# Fitting a minibinder to a MarR-type protein

An arginine on one of the target's helices gives this binding site its character. In the starting model, its charged tip pairs with a binder glutamate, while aromatic and aliphatic binder side chains gather around it. The target is an HTH MarR-type domain-containing protein from Hyphomicrobiales, and the sequence used here may be just one domain of it.

Target sequence: MKRRAHETSIEDEEIDLSNNVGHLLRRAQQRTAAIYVEEIGREMSSPQFSLLLAILQEPGRAQIDFVQKVGIDRSTLSAMVDRLVKRGMLTRERAQHDQRVDALFITPKGTATVRRAIPGAYNVHRRVMQLLPVDLRVGFIKALTVLSEQPAEPSKPKPRRKSATAGEDDAE

The starting design, a 78-residue minibinder: SKLTPEERGDEFIKVFDKGARFLKKHPKISEEEFVKIFMKEFEKRLGPENVYAEEFVKWIYKELKRLKARGELAKVGN

Folding the sequences together gives this model.
Amino acid sequence: MKRRAHETSIEDEEIDLSNNVGHLLRRAQQRTAAIYVEEIGREMSSPQFSLLLAILQEPGRAQIDFVQKVGIDRSTLSAMVDRLVKRGMLTRERAQHDQRVDALFITPKGTATVRRAIPGAYNVHRRVMQLLPVDLRVGFIKALTVLSEQPAEPSKPKPRRKSATAGEDDAE
Amino acid sequence: SKLTPEERGDEFIKVFDKGARFLKKHPKISEEEFVKIFMKEFEKRLGPENVYAEEFVKWIYKELKRLKARGELAKVGN
């Protein structure tokens, strides 16, 4: 259904940083990165934490399956995996039925590192949400989920979706 | 005045390990009942003022259930 676009078409072209989505996202990321350093430290970056946590929860999945979960390109993820393997946090094994595919496993050292960081990760989430008025928090998560999500796959099973009720009690 | 991030992580692991030993002895415990029991242990080790303690204890329960589903619960809590 078409709006009356001709009434609004000429006044919308001005660049304004205060409403520029790219600028706002960059500033928000800078704030959340500072909170992350305070709660978790610098020895495990936020993407590294996300990757290790994802593997902890779904060990033995193909490396490519984590590209979408971590949200970085394949070559960057591959380099990150290489570094984490060298640090003794992960192992990489050739998949039994597809030798073009490496499966990722977390080590005891990686497992301990991620588990020890869980309280900090919750505090990062809490402190970020506390920057928002209560009435914006649910909408904020919904908007970020849509913005960051790959196309949905309702006919594809998720890689291991667990305790099916878990996501429903994350809010509050 | 309170735990550093490193100390907080160490204490959280102690709660996790105690939870693992408990789940081995009580494998049918519900999340609700586990949380009631382990909120006290969490507060003992990590302080009573953490308003997000319930989320931490729920995470422990869910992680332990994932390990159990994979047959790996015996690897923790030793």

The binder's helix 1 lies against target residues E39, R115, R116, I118 and P119. Its helix 3 shares part of that patch and extends to target L56, Q57, P59 and Y122, while the preceding loop reaches target R126.

Each trial makes a mutation in the baseline, the best design so far. Every structure, gain, loss and neutral result here is a computational estimate, not a measurement.

## Trial 1: F16W

Binder F16, in helix 1, rests against target R115. Tryptophan keeps the position aromatic and adds a second ring.

The mutation is predicted to be harmful, and the variant has no reliable modelled position on the target. The space beside R115 may be too tight for the larger side chain. F16 stays.

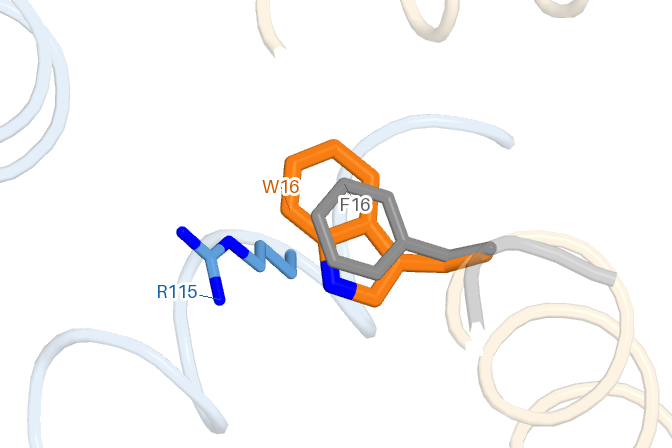
F16W laid onto the earlier design's pose beside target R115, with the old side chain in gray, the new one in orange and the target in blue. The close-ups each come from a single predicted structure, whose polar contacts are dashed; some don't hold up in repeat predictions, and the text doesn't count them.

## Trial 2: A53G

Binder A53 sits at the start of helix 3 and has no consistent contact with the target. Glycine removes its methyl group and loosens the backbone.

This change is predicted to be harmless. G53 grazes target Y122, binder Y52 trades target R126 for P119 and Y122, and binder F56 picks up target I118. Meanwhile, binder E6 loses its backbone hydrogen bond to target R116, and binder R8 leaves target P119. These shifts seem to cancel, and the baseline keeps A53.

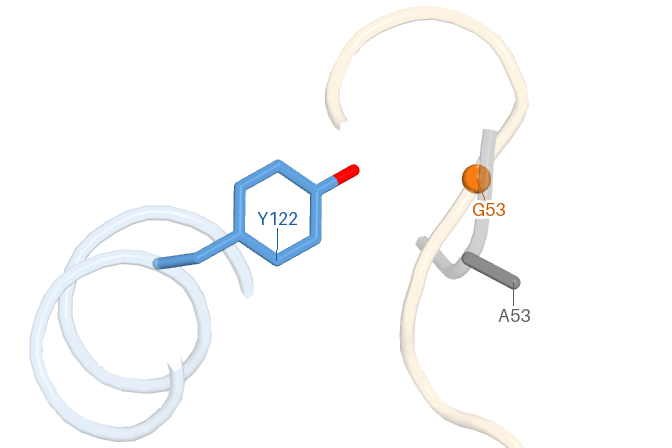
A53G near target Y122, with the old binder laid onto the new pose.

## Trial 3: L67F

Binder L67, in helix 3, only brushes target R115. Phenylalanine puts a larger, flatter hydrophobic group in its place.

The variant underperforms in silico, and its placement is too uncertain to assign contacts. One possibility is that the ring crowds the residues already surrounding R115. Leucine is retained.

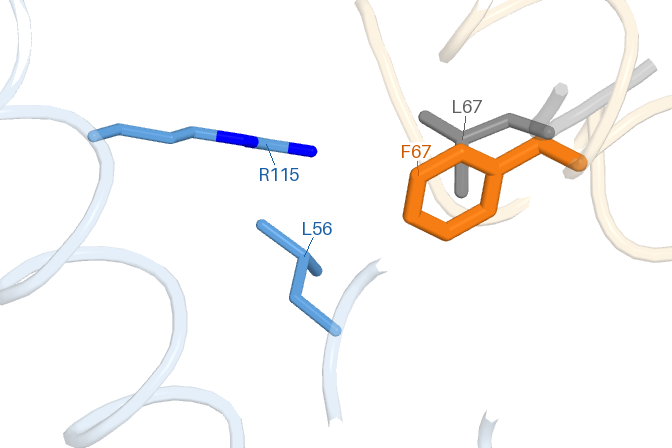
L67F with target L56 and R115.

## Trial 4: E63Q

In helix 3, binder E63 forms a salt bridge with target R115 and leans on target L56. Glutamine has nearly the same shape but is neutral.

The result is a predicted loss, with no convincing model of the complex. Because the size hardly changes, the missing negative charge opposite R115 is the likeliest cause. The baseline is unchanged.

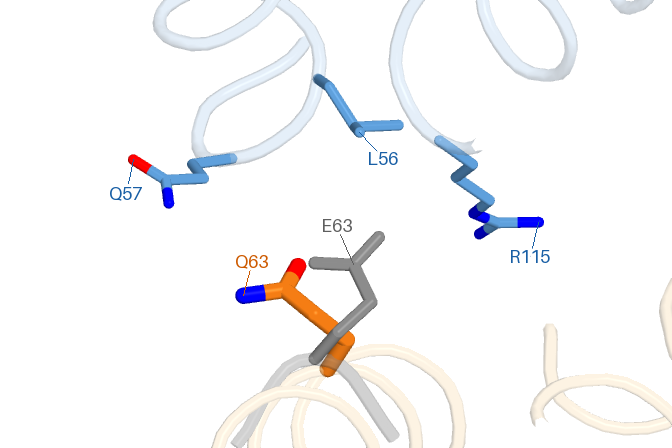
E63Q with target L56, Q57 and R115.

## Trial 5: F12Y

Binder F12 projects from helix 1 onto target R115, I118 and P119. Tyrosine adds a hydroxyl to the end of its ring.

By the score, the two designs are about level. Y12 keeps only P119, and binder R8 loses both its salt bridge to target E39 and its contact with P119. In exchange, binder F56 gains target I118, and binder Y52 moves from target R126 to P119 and N123. The interface appears able to rearrange around a similar ring, but without a gain, F12 remains.

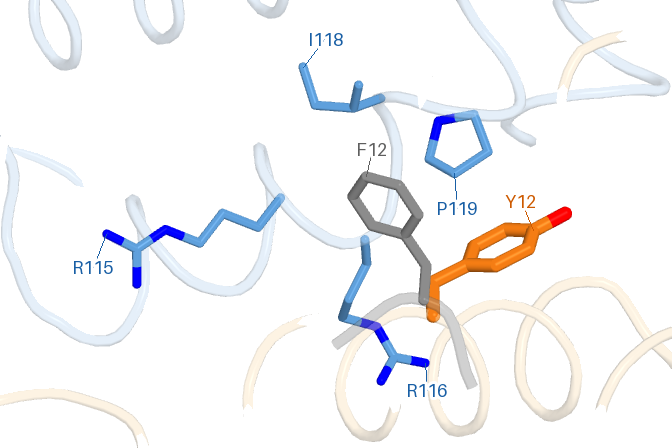
F12Y among target R115, R116, I118 and P119.

## Trial 6: E63L

Binder E63 touches both target L56 and the charged R115. Leucine offers those neighbours a purely hydrophobic side chain.

This variant is inferior by the score and cannot be placed on the target with confidence. As with glutamine, the charge is gone, and any hydrophobic contact with L56 apparently cannot replace the salt bridge. The mutation is dropped.

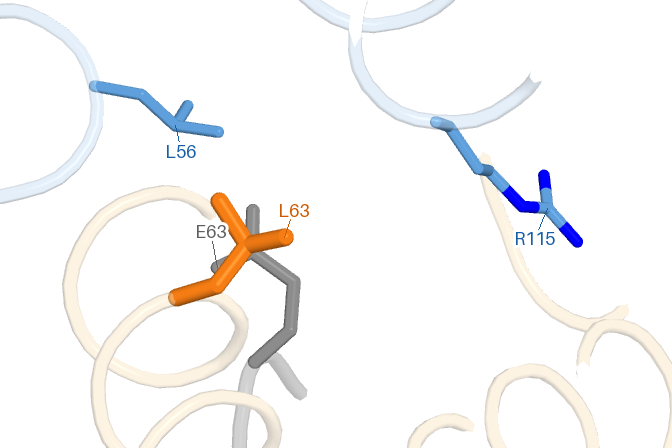
E63L beside target L56 and R115.

## Trial 7: K28N

Binder K28 lies in a loop and makes no lasting contact with the target. Asparagine is shorter and uncharged.

The mutation is predicted to be helpful, and it enters the baseline. N28 has no steady target contact either, and binder E6 loses its backbone hydrogen bond to target R116, so the contacts do not explain the gain. Asparagine often suits turns and might stabilize this loop, but that is conjecture.

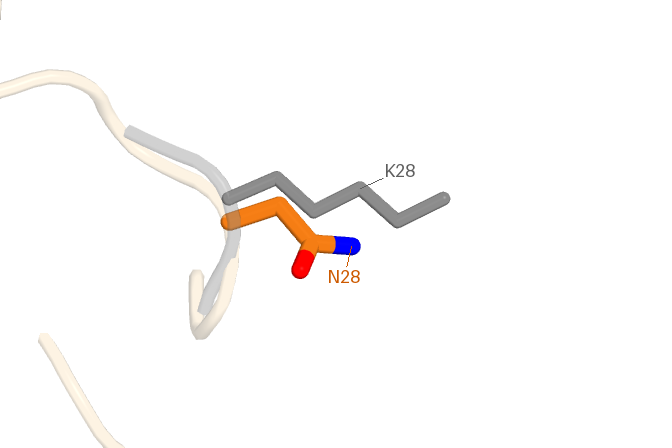
K28N, with no target residue close enough to be drawn.

## Trial 8: L23F

Binder L23 belongs to helix 1 and does not consistently touch the target. Phenylalanine keeps it hydrophobic while adding bulk.

A large predicted loss follows, and no dependable binding arrangement emerges. With no target contact to lose at this position, the cause may be internal: the ring could disturb how the binder's helices fit together. L23 is kept.

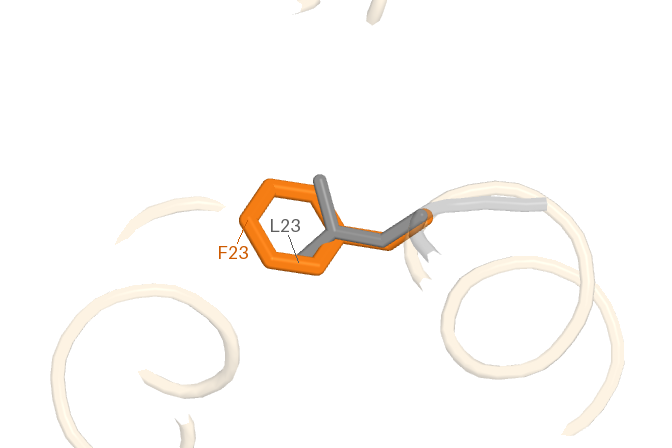
L23F laid onto the earlier design's pose, with no target residue near enough to show.

## Trial 9: G9Q

Binder G9, in helix 1, lies just within reach of target R116. Glutamine introduces a long polar side chain where there was none.

The variant underperforms badly in silico, leaving its position on the target unresolved. Glycine probably lets this helix approach the target closely, and glutamine may hold the surfaces apart. The baseline keeps G9.

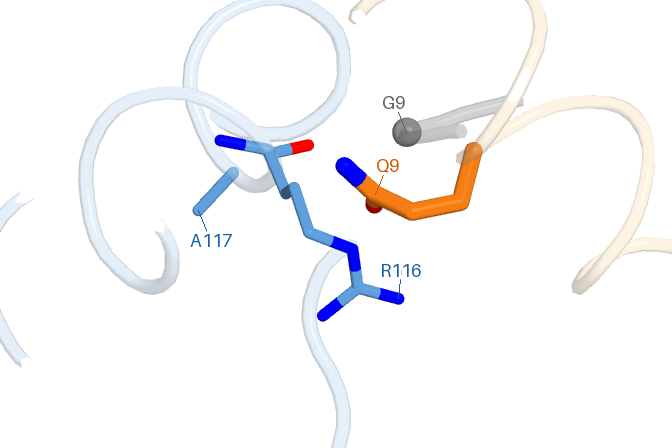
G9Q laid onto the earlier design's pose, next to target R116 and A117.

## Trial 10: Y52F

From the loop before helix 3, binder Y52 rests on target R126. Phenylalanine removes only its hydroxyl.

That small change is predicted to be very harmful, and the complex is no longer modelled with confidence. The hydroxyl may suit this polar edge of the site, although no hydrogen bond from it is identified, so the size of the loss is unexplained. Tyrosine stays.

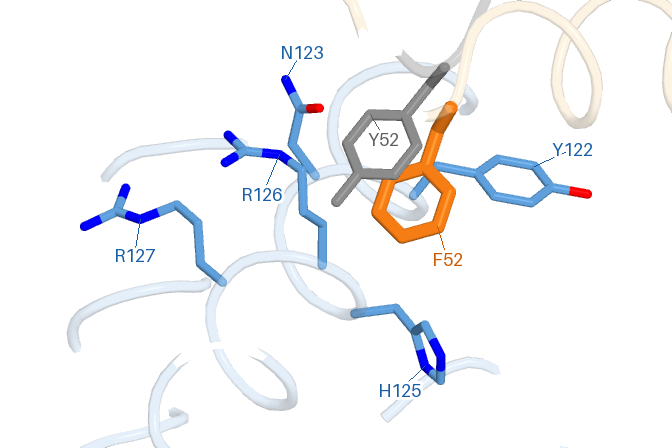
Y52F with target Y122, N123, H125, R126 and R127.

## Trial 11: F12L

The ring of binder F12 meets target R115, I118 and P119. Leucine is also hydrophobic, but smaller and branched.

The variant is far inferior by the score and has no trustworthy docked model. Since tyrosine is tolerated in the earlier baseline, the position seems to need the breadth of an aromatic ring, which can lie flat against a proline. F12 is retained.

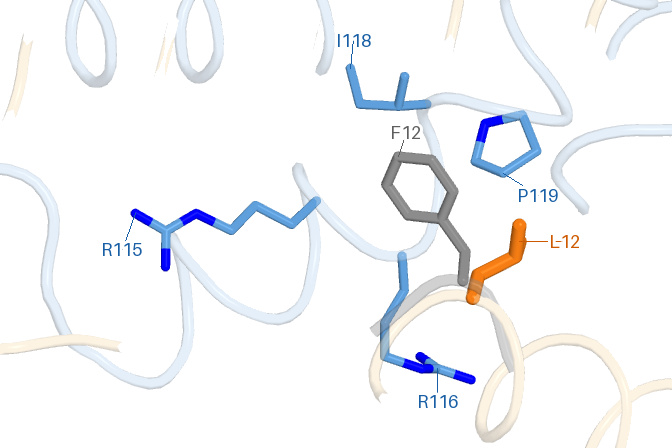
F12L laid onto the earlier design's pose, with target R115, R116, I118 and P119.

## Trial 12: E6W

Near the start of helix 1, binder E6 makes only glancing contact with target R116 in this baseline. Tryptophan replaces its acid with a large ring system.

The predicted loss is large, and where the variant would sit is unclear. It may miss the attraction between glutamate and arginine, or simply lack room for tryptophan. The mutation is not carried forward.

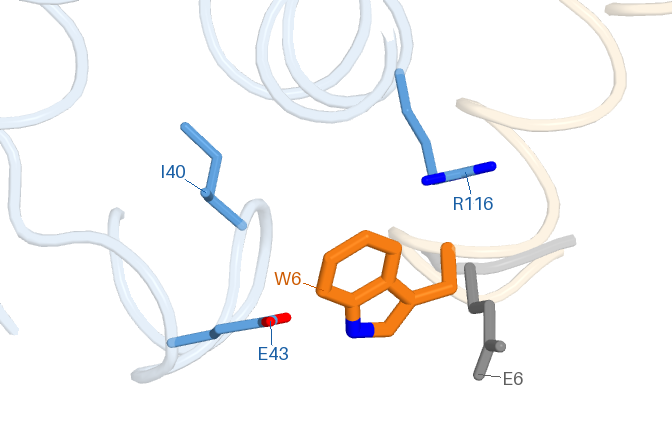
E6W with target I40, E43 and R116.

## Trial 13: R70K

Binder R70, toward the end of helix 3, lies against target P59. Lysine keeps the positive charge but carries it on a small amine.

This swap is predicted to be strongly harmful, and it yields no well-defined complex. Charge alone appears insufficient, perhaps because arginine's reach and flat guanidinium group make a better surface for the proline. R70 remains.

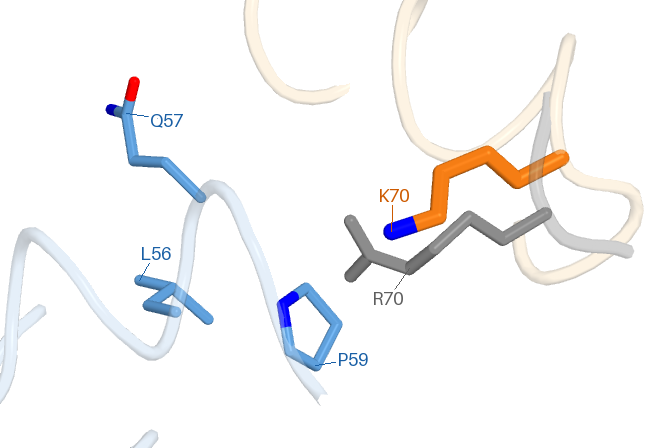
R70K near target L56, Q57 and P59.

## Trial 14: E63D

Binder E63 still pairs with target R115 and touches target L56. Aspartate carries the same charge on a side chain one carbon shorter.

The variant outperforms the baseline in silico and replaces it, giving K28N+E63D. D63 keeps the salt bridge and gives up L56, while binder E6 regains its backbone hydrogen bond to target R116. Together with the glutamine and leucine results, this suggests that charge is what matters most here. The shorter acid may also hold R115 with less flexibility to sacrifice.

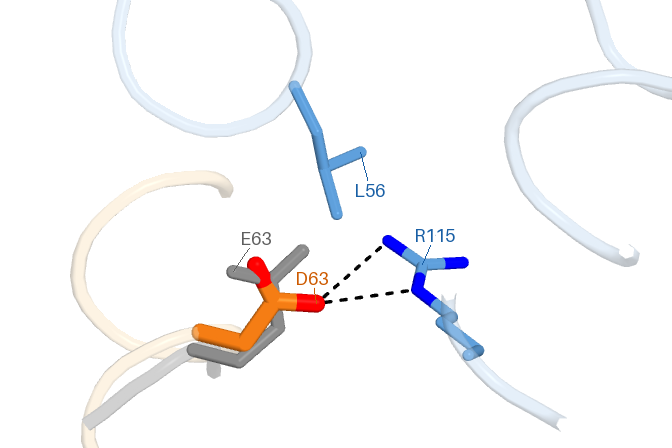
E63D beside target L56 and R115.

## Trial 15: D10L

Binder D10, in helix 1, forms a salt bridge with target R116. Leucine has a similar branched outline and no charge.

The outcome is a large predicted loss. The binder is modelled in a different pose, where L10 only skims target H125, M129 and V138. The salt bridge probably helps fix helix 1 on its original patch, and D10 is kept.

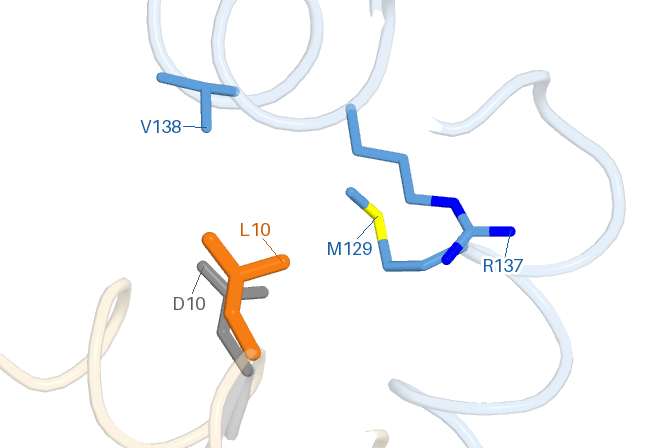
D10L with target M129, R137 and V138, the old binder laid onto the new pose.

## Trial 16: W59F

Binder W59 extends from helix 3 across target L56, R115, I118 and Y122. Phenylalanine reduces it to a single ring.

The variant is inferior by the score. F59 keeps I118 and finds target L53, but loses L56, R115 and Y122. Tryptophan's wider surface seems better able to span this largely hydrophobic patch, so the baseline retains it.

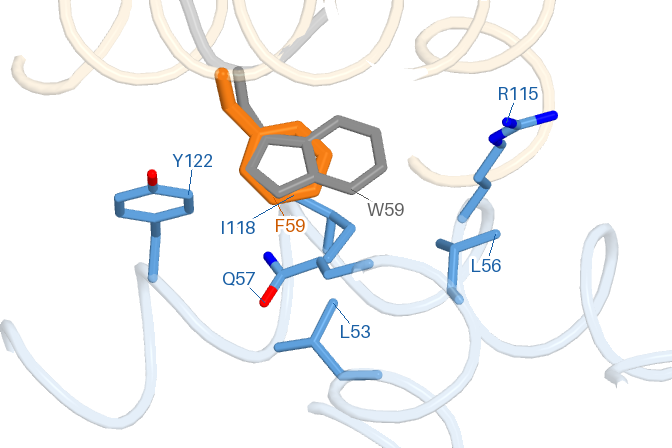
W59F among target L53, L56, Q57, R115, I118 and Y122.

## Trial 17: R66H

In helix 3, binder R66 lies alongside target Q57. Histidine is shorter, stiffer and mostly neutral.

The mutation is predicted to be very harmful, with no binding geometry clear enough to interpret. Histidine may fall short of Q57, or the lost charge may matter within the binder itself. R66 stays.

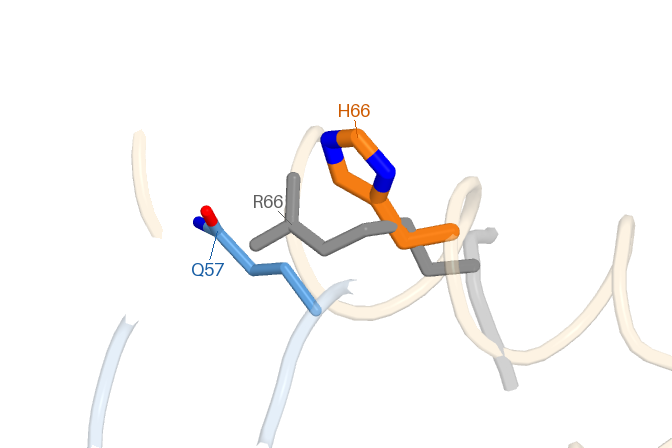
R66H next to target Q57.

## Trial 18: F56Q

Binder F56, in helix 3, sits against target P119 and Y122. Glutamine exchanges its aromatic ring for a flexible polar amide.

This is a predicted gain, and the variant becomes the baseline. Q56 keeps both contacts, while binder Y52 adds target H125 and binder W59 adds target L53. The slimmer side chain may let its neighbours settle closer to the target.

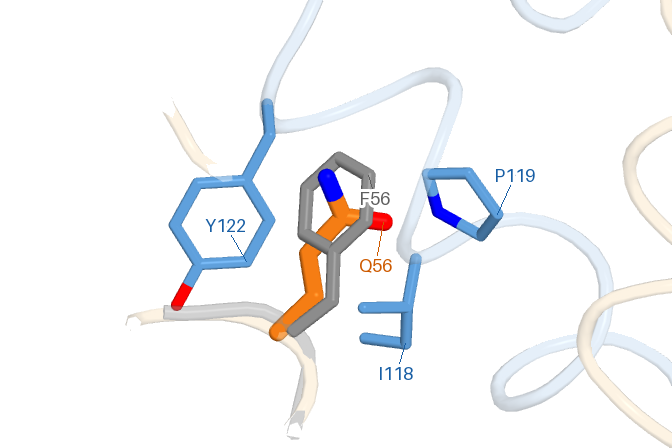
F56Q with target I118, P119 and Y122, the old binder laid onto the new pose.

## The resulting design

The best design overall is K28N+F56Q+E63D. It far outperforms the start in silico, and its interface is predicted with confidence.

Final sequence: SKLTPEERGDEFIKVFDKGARFLKKHPNISEEEFVKIFMKEFEKRLGPENVYAEEQVKWIYKDLKRLKARGELAKVGN

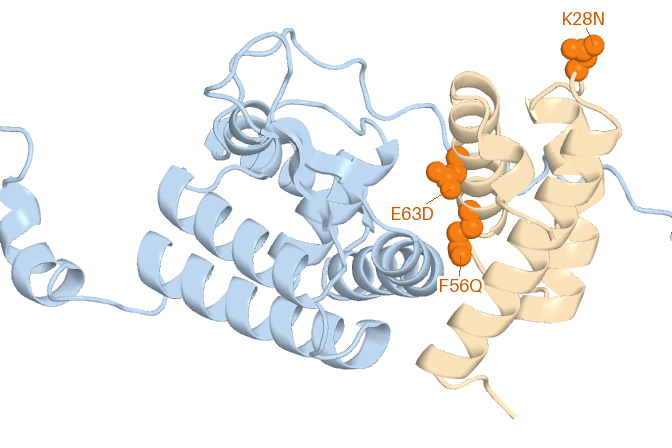
The whole final complex, with the target in pale blue, the binder in pale orange and the side chains that differ from the start as orange spheres.

## What this target wants from a binder

The predictions favor acids facing the target's adjacent arginines: binder D63 for R115 and binder D10 for R116. Every neutral replacement tried at these positions is a predicted loss, and aspartate is preferred to glutamate at 63.

Around target R115, I118 and P119, they favor hydrophobic side chains of well-matched size. On the binder, that means phenylalanine or tyrosine at 12, phenylalanine over tryptophan at 16, and tryptophan over phenylalanine at 59. A ring is not always preferred, since glutamine does better at binder position 56, opposite target P119 and Y122.

At the edges, the models favor binder Y52 by target R126, binder R66 by target Q57 and binder R70 by target P59. Even the conservative swaps at 52 and 70 bring large predicted losses. Binder R8, which pairs with target E39, also contributes to the final interface, as do binder I13, V51 and E55, though none of these is tested by mutation.

Finally, the predictions favor asparagine at binder loop position 28 and argue against the bulkier residues tried at binder positions 6, 9, 23 and 67. A position with little or no target contact should not be assumed to have room to spare.